Fitting a minibinder to a bacterial DNA repair protein

A surface made of proline-rich loops and neighboring helices poses an awkward chemical problem. Proline offers a nonpolar ring but no backbone NH to donate a hydrogen bond, so a binder has to combine close packing with whatever polar groups it can reach. The target here is methylated-DNA--[protein]-cysteine S-methyltransferase from Pseudomonadota, and the binder is a 77-residue minibinder. All the structures and outcomes below are computed predictions, and none has been checked by experiment.

Target sequence: MRPTTPTDLTVATLPTPWGRALAAASPRGLHALWLGDDDAALLTMWRRSYGSAAPLGVLPTAWQAVLREVLAHPGTPCPLPLVPQGSPFQQRVWAALHTIAPGQTLSYGALAARLGMPNAARAVASACARNPLAIVIPCHRVVGADGRLSGYRWGLQRKRALLQAEASARHP

Starting binder: MTRAEFQIRQVREALRALRRSPDREPPLIVQTPDPETFREVIALAREELRDPRRPYSVFVHQRDGDRYSERVIVRVR

A model of the two together, with the target as the first chain:
């Protein structure tokens, strides 16, 4: 269920090493950060999800600079407040993802256990798949118990590349 | 302006916008890079979110080396 019109959102696209990104922001912070191959596809996907209520615009220069930096260097702390919309359970999962350090991974079951819900691995995986903030909420760091990359909302190639980049930065 | 000063400004504006928004807004997640910034964000949240009629959730993380310690502020009412 979507709240009433989010009339204070600005939507913008920007370049990343992982392709293009779409950012949706308001005075409360960053609401969405999506990855894709091109701006038109990202904008089409956004409009299908939220309609045309949020205009394409320009983020403040300082926000653009920060987003370029954190997207280019996964694991860099994001100084913008994050406001991912979701259920209370999804919110708990997304917040807990920050406890997984760059260059490390955790299984879905281990994250569920960390949340005090050791039998909820499938629900945790579902919440990860619904993460609206790529990279800055690090759902790419959660993998299958056997180490397999079982899914990523933005494509398994991007998940693998992000993990590789974080591993290289940790062990230069 | 330092990165800490920039972050504090963004968090303050976010908290004030949250206060003015309709009820049932999603929680904020804030990633602080050091203990000093963490303490300042906590103080800001307590000051700005003192309305007893509105529960808020702010997840504030403190960086410790390569990882964040999870610290959660849940304001009920």
């Amino acid at each position: 269920m979507r709240p009433t019109t989010p009339t204070d959102l600005t939507v913008a696209t920007l370049p990343t090493p992982w392709g293009r990104a779409l950012a949706a922001a308001s005075p409360r912070g960053l609401h969405a950060l999506w990855l894709g191959d091109d701006d038109a596809a990202l904008l089409t996907m956004w409009r299908r999800s939220y309609g045309s209520a949020a205009p394409l615009g320009v983020l403040p220069t300082a926000w653009q600079a920060v987003l370029r930096e954190v997207l280019a260097h996964p694991g860099t702390p994001c100084p913008l407040p994050l406001v991912p919309q979701g259920s209370p359970f999804q919110q708990r999962v997304w917040a807990a993802l920050h406890t997984i350090a760059p260059g490390q991974t955790l299984s879905y079951g281990a994250l569920a256990a960390r949340l005090g819900m050791p039998n909820a691995a499938r629900a945790v995986a579902s919440a990860c798949a619904r993460n609206p903030l790529a990279i800055v909420i690090p759902c790419h760091r959660v993998v299958g118990a056997d180490g397999r990359l079982s899914g990523y909302r933005w494509g398994l190639q991007r998940k693998r590349a992000l993990l590789q980049a974080e591993a290289s930065a940790r062990h230069p | 302006m330092t990165r800490a000063e920039f972050q504090i400004r963004q968090v303050r504006e976010a908290l004030r916008a949250l206060r003015r928004s309709p009820d049932r807004e999603p929680p904020l997640i804030v990633q602080t890079p050091d203990p000093e910034t963490f303490r300042e964000v906590i103080a800001l949240a307590r000051e700005e979110l003192r309305d007893p009629r509105r529960p808020y959730s702010v997840f504030v993380h403190q960086r410790d080396g390569d990882r964040y310690s999870e610290r959660v502020i849940v304001r009920v009412r």

The binder meets the target with its first helix, three strands and nearby loops. Each design makes substitutions in the best binder so far, called the reference, and is compared with it.

With A to I at position 14, the binder is predicted to bind far less avidly than the reference. The alanine, in the first helix, nestles against target R28 and P81, whereas the isoleucine version finds no reliable binding pose. There is probably too little room for a branched side chain.

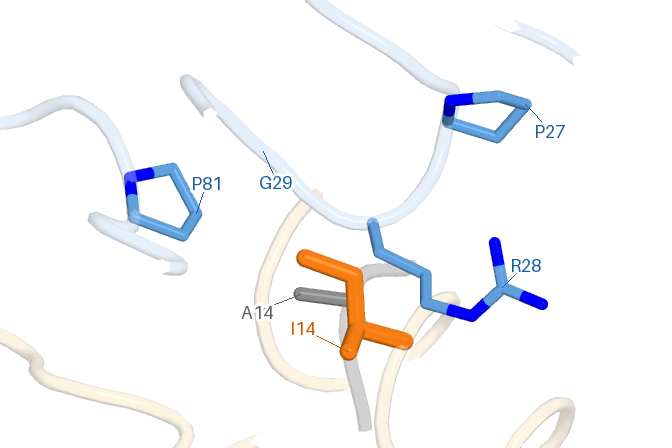
A to I at position 14, with the old side chain gray, the new one orange, and target P27, R28, G29 and P81 blue. Each close-up shows one of several predicted models, with close polar atoms joined by dashes; the text counts only contacts that most of the models share.

Four substitutions come together next: E to V at position 13, D to E at position 23, E to D at position 25 and Y to F at position 68. They boost predicted affinity, and this design becomes the reference. Binder V13 rests on target P27, and binder F68 on target H98 and T99, where their predecessors only grazed. Binder D25 still touches target R28, but the salt bridge is gone, as is the hydrogen bond from binder S21. Position 23 makes no lasting contact. Better nonpolar packing may outweigh the polar losses, though no single substitution can take the credit.

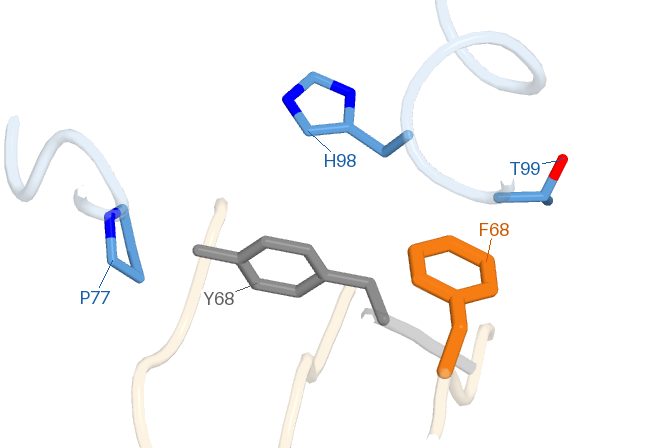
Y to F at position 68, with target P77, H98 and T99.

Were the binder to take on Q to H at position 10, D to G at position 25, R to E at position 63 and V to L at position 72, the expected result would be a large loss of binding. Binder H10 keeps the hydrogen bond to target W63, but G25 lets go of target R28, and position 72 stays out of contact. Binder R63 donates hydrogen bonds to the backbone of target H98 and T99, which a glutamate side chain cannot do. That is one plausible cause, along with the contacts lost by binder Q31.

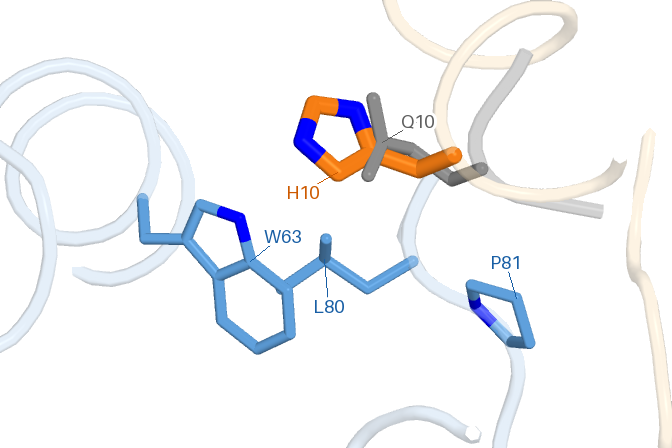
Q to H at position 10, with target W63, L80 and P81.

Once R to F at position 3 and Q to Y at position 7 are introduced, the design is predicted to be a much weaker binder, with no dependable pose. Both original residues lean on target P79, and R3 forms a salt bridge with target E69. Losing that charge or crowding the proline with two rings could be responsible.

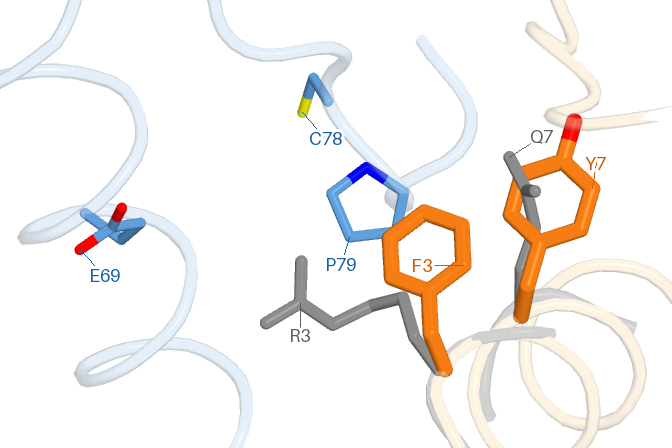
R to F at position 3 and Q to Y at position 7, with target E69, C78 and P79.

Applying V to I at position 11 and L to Y at position 28 yields a far looser binder in the model. Position 11 only brushes target P81 either way. Binder L28 lies on that proline, while the tyrosine instead meets target L82 and P84 and forms a backbone hydrogen bond with L82. The whole binder shifts, and its Q31 and F59 lose contacts, suggesting that the ring fits only at the expense of the wider interface.

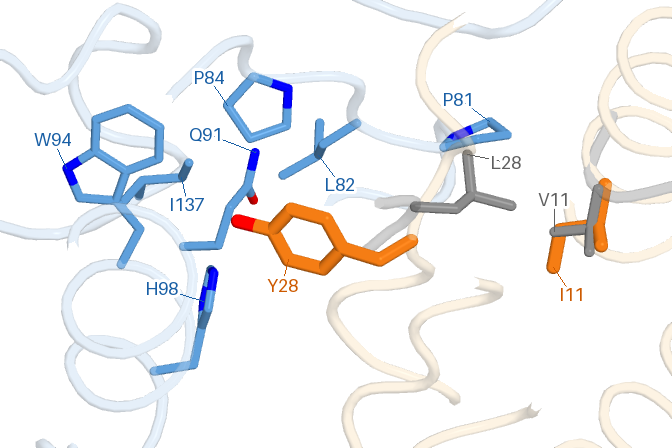
L to Y at position 28 and V to I at position 11, with target residues including P81, L82 and P84.

For F to M at position 59, the computed verdict is detrimental. The phenylalanine on the second strand covers target A95, but methionine finds no stable partner, and binder Q31 and H61 also lose contacts. A rigid ring seems to hold this patch together better than a flexible chain.

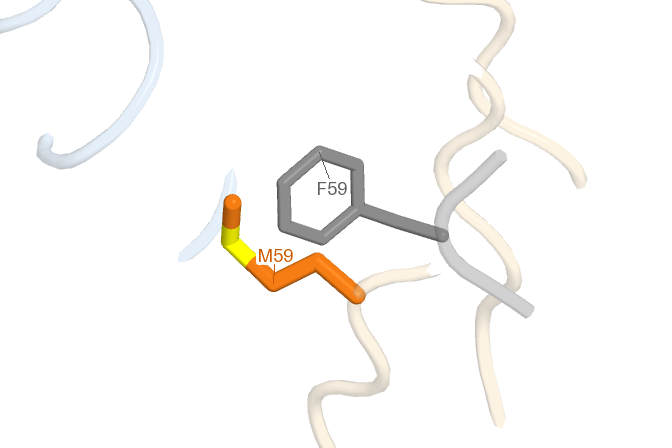
F to M at position 59, with the old binder laid onto the new pose and no target residue near enough to draw.

A binder carrying F to E at position 6, Q to I at position 7, A to R at position 14 and P to M at position 27 is expected to bind far less avidly than the reference. No convincing pose emerges. Binder F6 normally sits among target A62, V66, P79 and L80, a greasy setting for a carboxylate, and arginine probably overfills the space at position 14. The four effects cannot be separated.

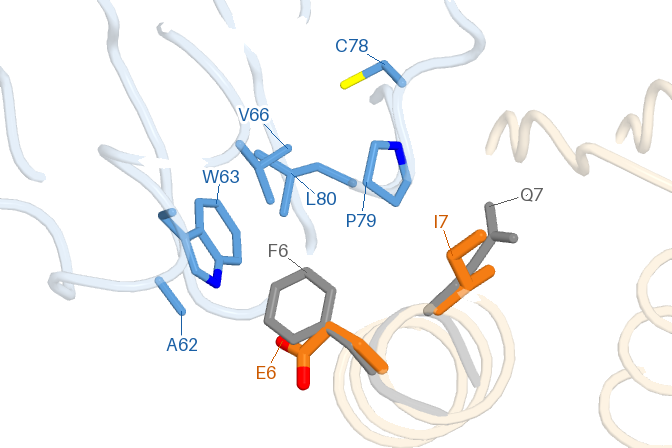
F to E at position 6 and Q to I at position 7, laid onto the earlier pose, with target residues including A62, V66, P79 and L80.

Pairing Q to N at position 10 with P to V at position 27 raises predicted affinity, and both carry forward into the reference. The shorter amide keeps its hydrogen bond to target W63 and its contact with target P81, and now also packs against the tryptophan. Valine touches target Q91 as the proline did, while binder P26 loses its contacts. A snugger fit at W63 or a less constrained strand could explain the gain.

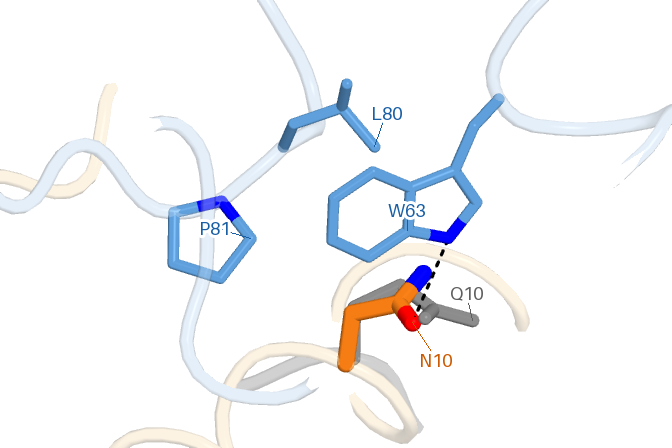
Q to N at position 10, with target W63, L80 and P81.

If the binder took on D to W at position 66, the predicted result would be a loss of binding. This loop aspartate forms a salt bridge with target R170, whereas tryptophan merely skims target A101 and P102. Nearby, binder R63 loses its hydrogen bonds to the target backbone. The large ring apparently offers little in return for those polar links.

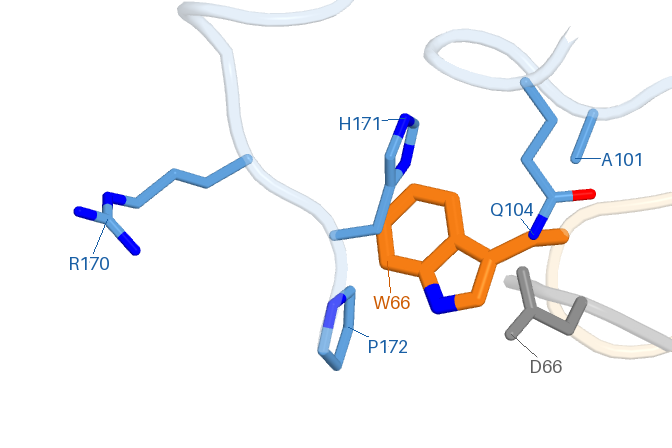
D to W at position 66, with target residues including A101, Q104 and R170.

With A to W at position 14 in place, the design becomes a far weaker binder in the prediction. The alanine's fit against target R28 and P81 gives way to a complex with no settled arrangement, as one would expect if the largest side chain were forced into a narrow gap.

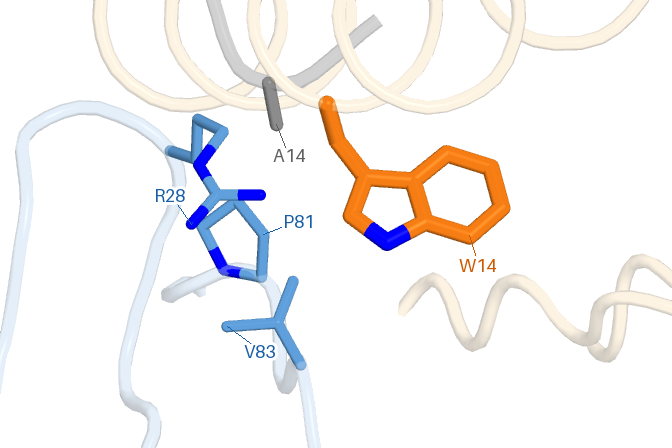
A to W at position 14, with target R28, P81 and V83.

Together, R to Y at position 3 and F to I at position 6 yield much looser predicted binding. Tyrosine lies against target P77 and P79 but cannot replace the salt bridge to target E69. Isoleucine holds none of the phenylalanine's contacts with target A62, W63, V66, P79 and L80, and the binder moves. Being hydrophobic may not be enough at position 6, where reach and shape probably matter too.

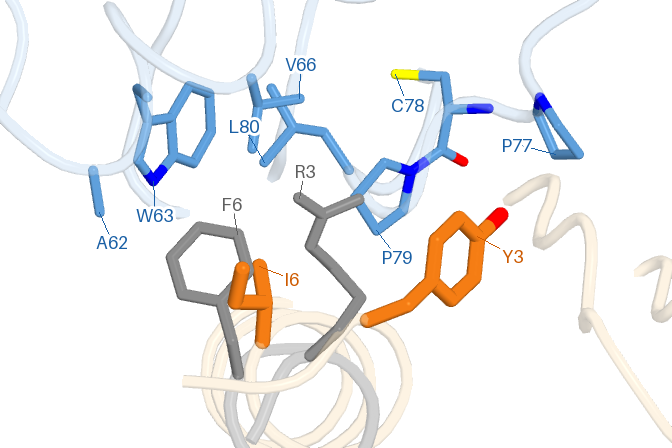
F to I at position 6 and R to Y at position 3, with target residues including W63, V66, P77 and P79.

Another design combines V to F at position 11, V to M at position 13, I to Y at position 29 and Q to E at position 31, and the modelled verdict is strongly detrimental. Binder F11 and M13 hardly reach the target, while Y29 keeps the backbone pairing with target L82. The clearest loss is at binder Q31, which hydrogen-bonds to target H98 and the backbone of C78 and V136. Glutamate retains only a contact with target P77, plausibly because it lacks the amide's hydrogen bond donor. Binder R63 also lets go of the backbone at target H98 and T99.

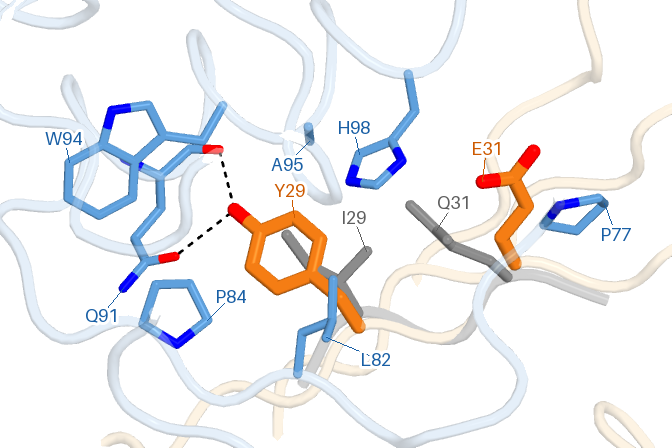
I to Y at position 29 and Q to E at position 31, with target residues including P77, L82, A95 and H98.

The binder with I to F at position 29 is predicted to bind more avidly than the reference, and replaces it. The backbone hydrogen bond to target L82 and the packing on L82 and P84 remain, and the ring extends to target W94, A95, H98 and I137. It appears to fill a largely nonpolar hollow that isoleucine only partly occupies. Binder D25 and V27 also gain contacts with target Q85.

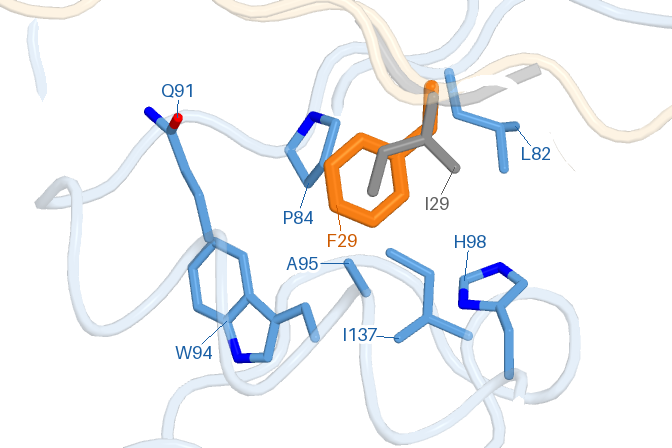
I to F at position 29, with target residues including L82, P84, W94, H98 and I137.

The substitution A to M at position 14 severely compromises predicted affinity. Where alanine tucks against target R28 and P81, methionine leaves the binder without a credible pose. Even an unbranched, flexible chain fails here, which points to size as the problem.

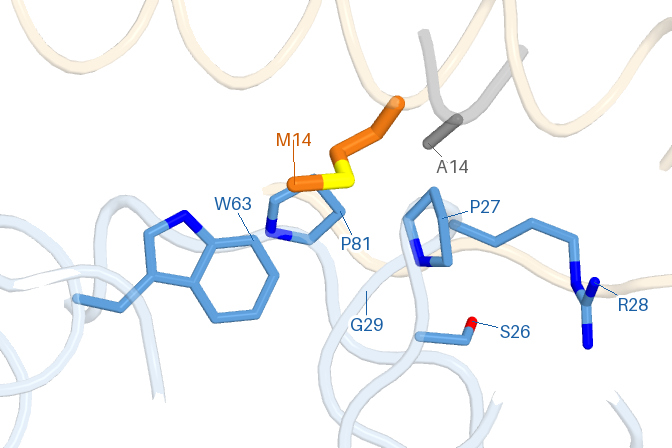
A to M at position 14, with target residues including R28, W63 and P81.

Were the binder given F to I at position 29 and S to A at position 57, predicted binding would be about the same, so the reference stays. Isoleucine gives up target W94, H98 and I137, position 57 only grazes target Q91 either way, and binder H61 gains a hydrogen bond to target H98. That bond or the alanine may compensate, or the ring's advantage may be less firm than it first appeared.

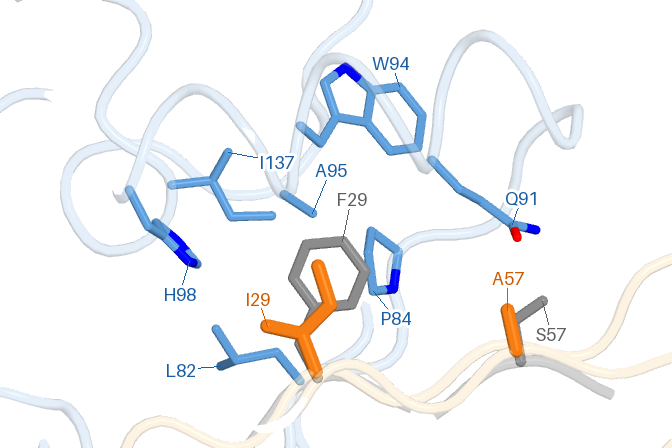
F to I at position 29 and S to A at position 57, with target residues including L82, Q91, W94 and H98.

Once Q to L at position 7 is introduced, the design is expected to be a much weaker binder. Leucine keeps the contact with target P79 and adds L80. Binder N10 regains a hydrogen bond to target W63 that the current reference lacks, while binder Q31 slips off target L82. These modest changes do not explain so large a drop.

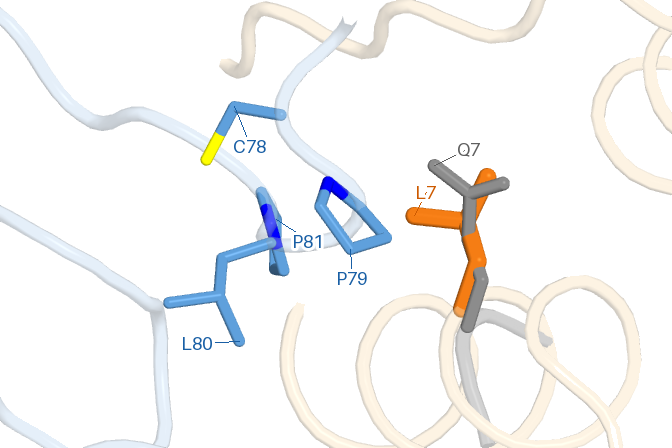
Q to L at position 7, with target C78, P79, L80 and P81.

Applying F to Y at position 59 and H to I at position 61 gives a looser binder in the model. Tyrosine keeps the contacts with target Q91 and A95, while isoleucine stays on target H98 but loses A95. Further along the strand, binder R63 loses its backbone hydrogen bonds and its contact with target A101, so the cost may be partly indirect.

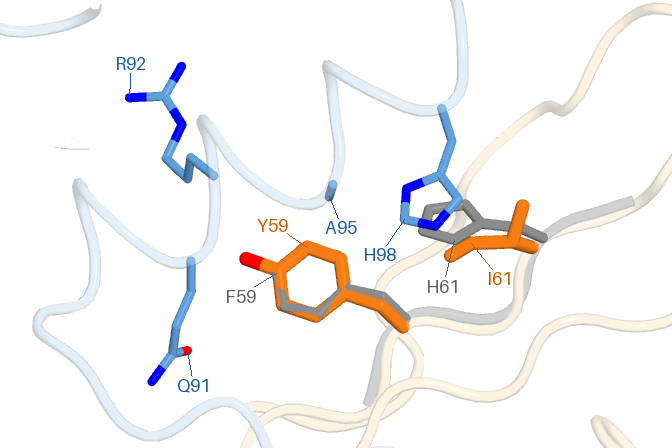
F to Y at position 59 and H to I at position 61, with target Q91, R92, A95 and H98.

For Q to L at position 7 combined with L to M at position 28, the predicted verdict is unfavorable. Binder L7 again touches target P79 and L80, and M28 adds target V83 to its contact with P81. However, binder V13 leaves target P27, and binder E23 and D25 lose their links to target Q85. The drop is smaller than with L7 alone, so methionine may soften the penalty.

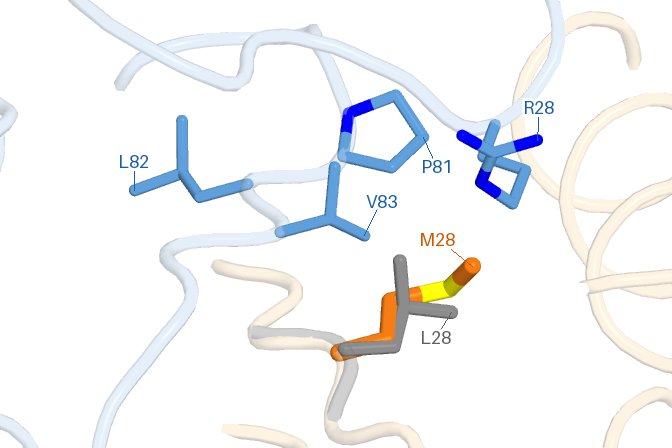
L to M at position 28, with target R28, P81, L82 and V83.

The best design overall is the one that introduces I to F at position 29. It also carries N10, V13, E23, D25, V27 and F68 from earlier references, and is predicted to bind far better than the starting binder, with a confidently modelled interface.

Final binder: MTRAEFQIRNVRVALRALRRSPERDPVLFVQTPDPETFREVIALAREELRDPRRPYSVFVHQRDGDRFSERVIVRVR

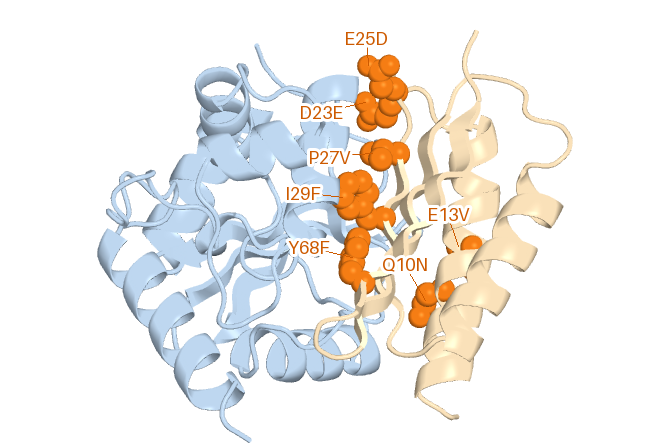
The final complex, with the target pale blue, the binder pale orange and side chains that differ from the start as orange spheres.

Along the binder's helix, the predictions favor a positive charge at position 3 facing target E69, an aromatic ring at position 6 in the patch around target V66, and glutamine at position 7. A short amide at position 10 and valine at position 13 fit well, though each arrives with other substitutions. Position 14 should stay small, since every larger residue tried there loses the pose.

On the strands, the predictions favor backbone pairing between position 29 and target L82, with a hydrophobic side chain there, most likely phenylalanine. Binder L28, F59 and F68 supply nonpolar cover for target P81, A95 and the H98 region. Positions 31 and 63 call for hydrogen bond donors such as glutamine and arginine to meet the target's backbone, and loop position 66 for a negative charge opposite target R170. The things to avoid are bulk at position 14, acids in place of those donors or the ring at position 6, and extra local packing that costs the binder its polar links elsewhere.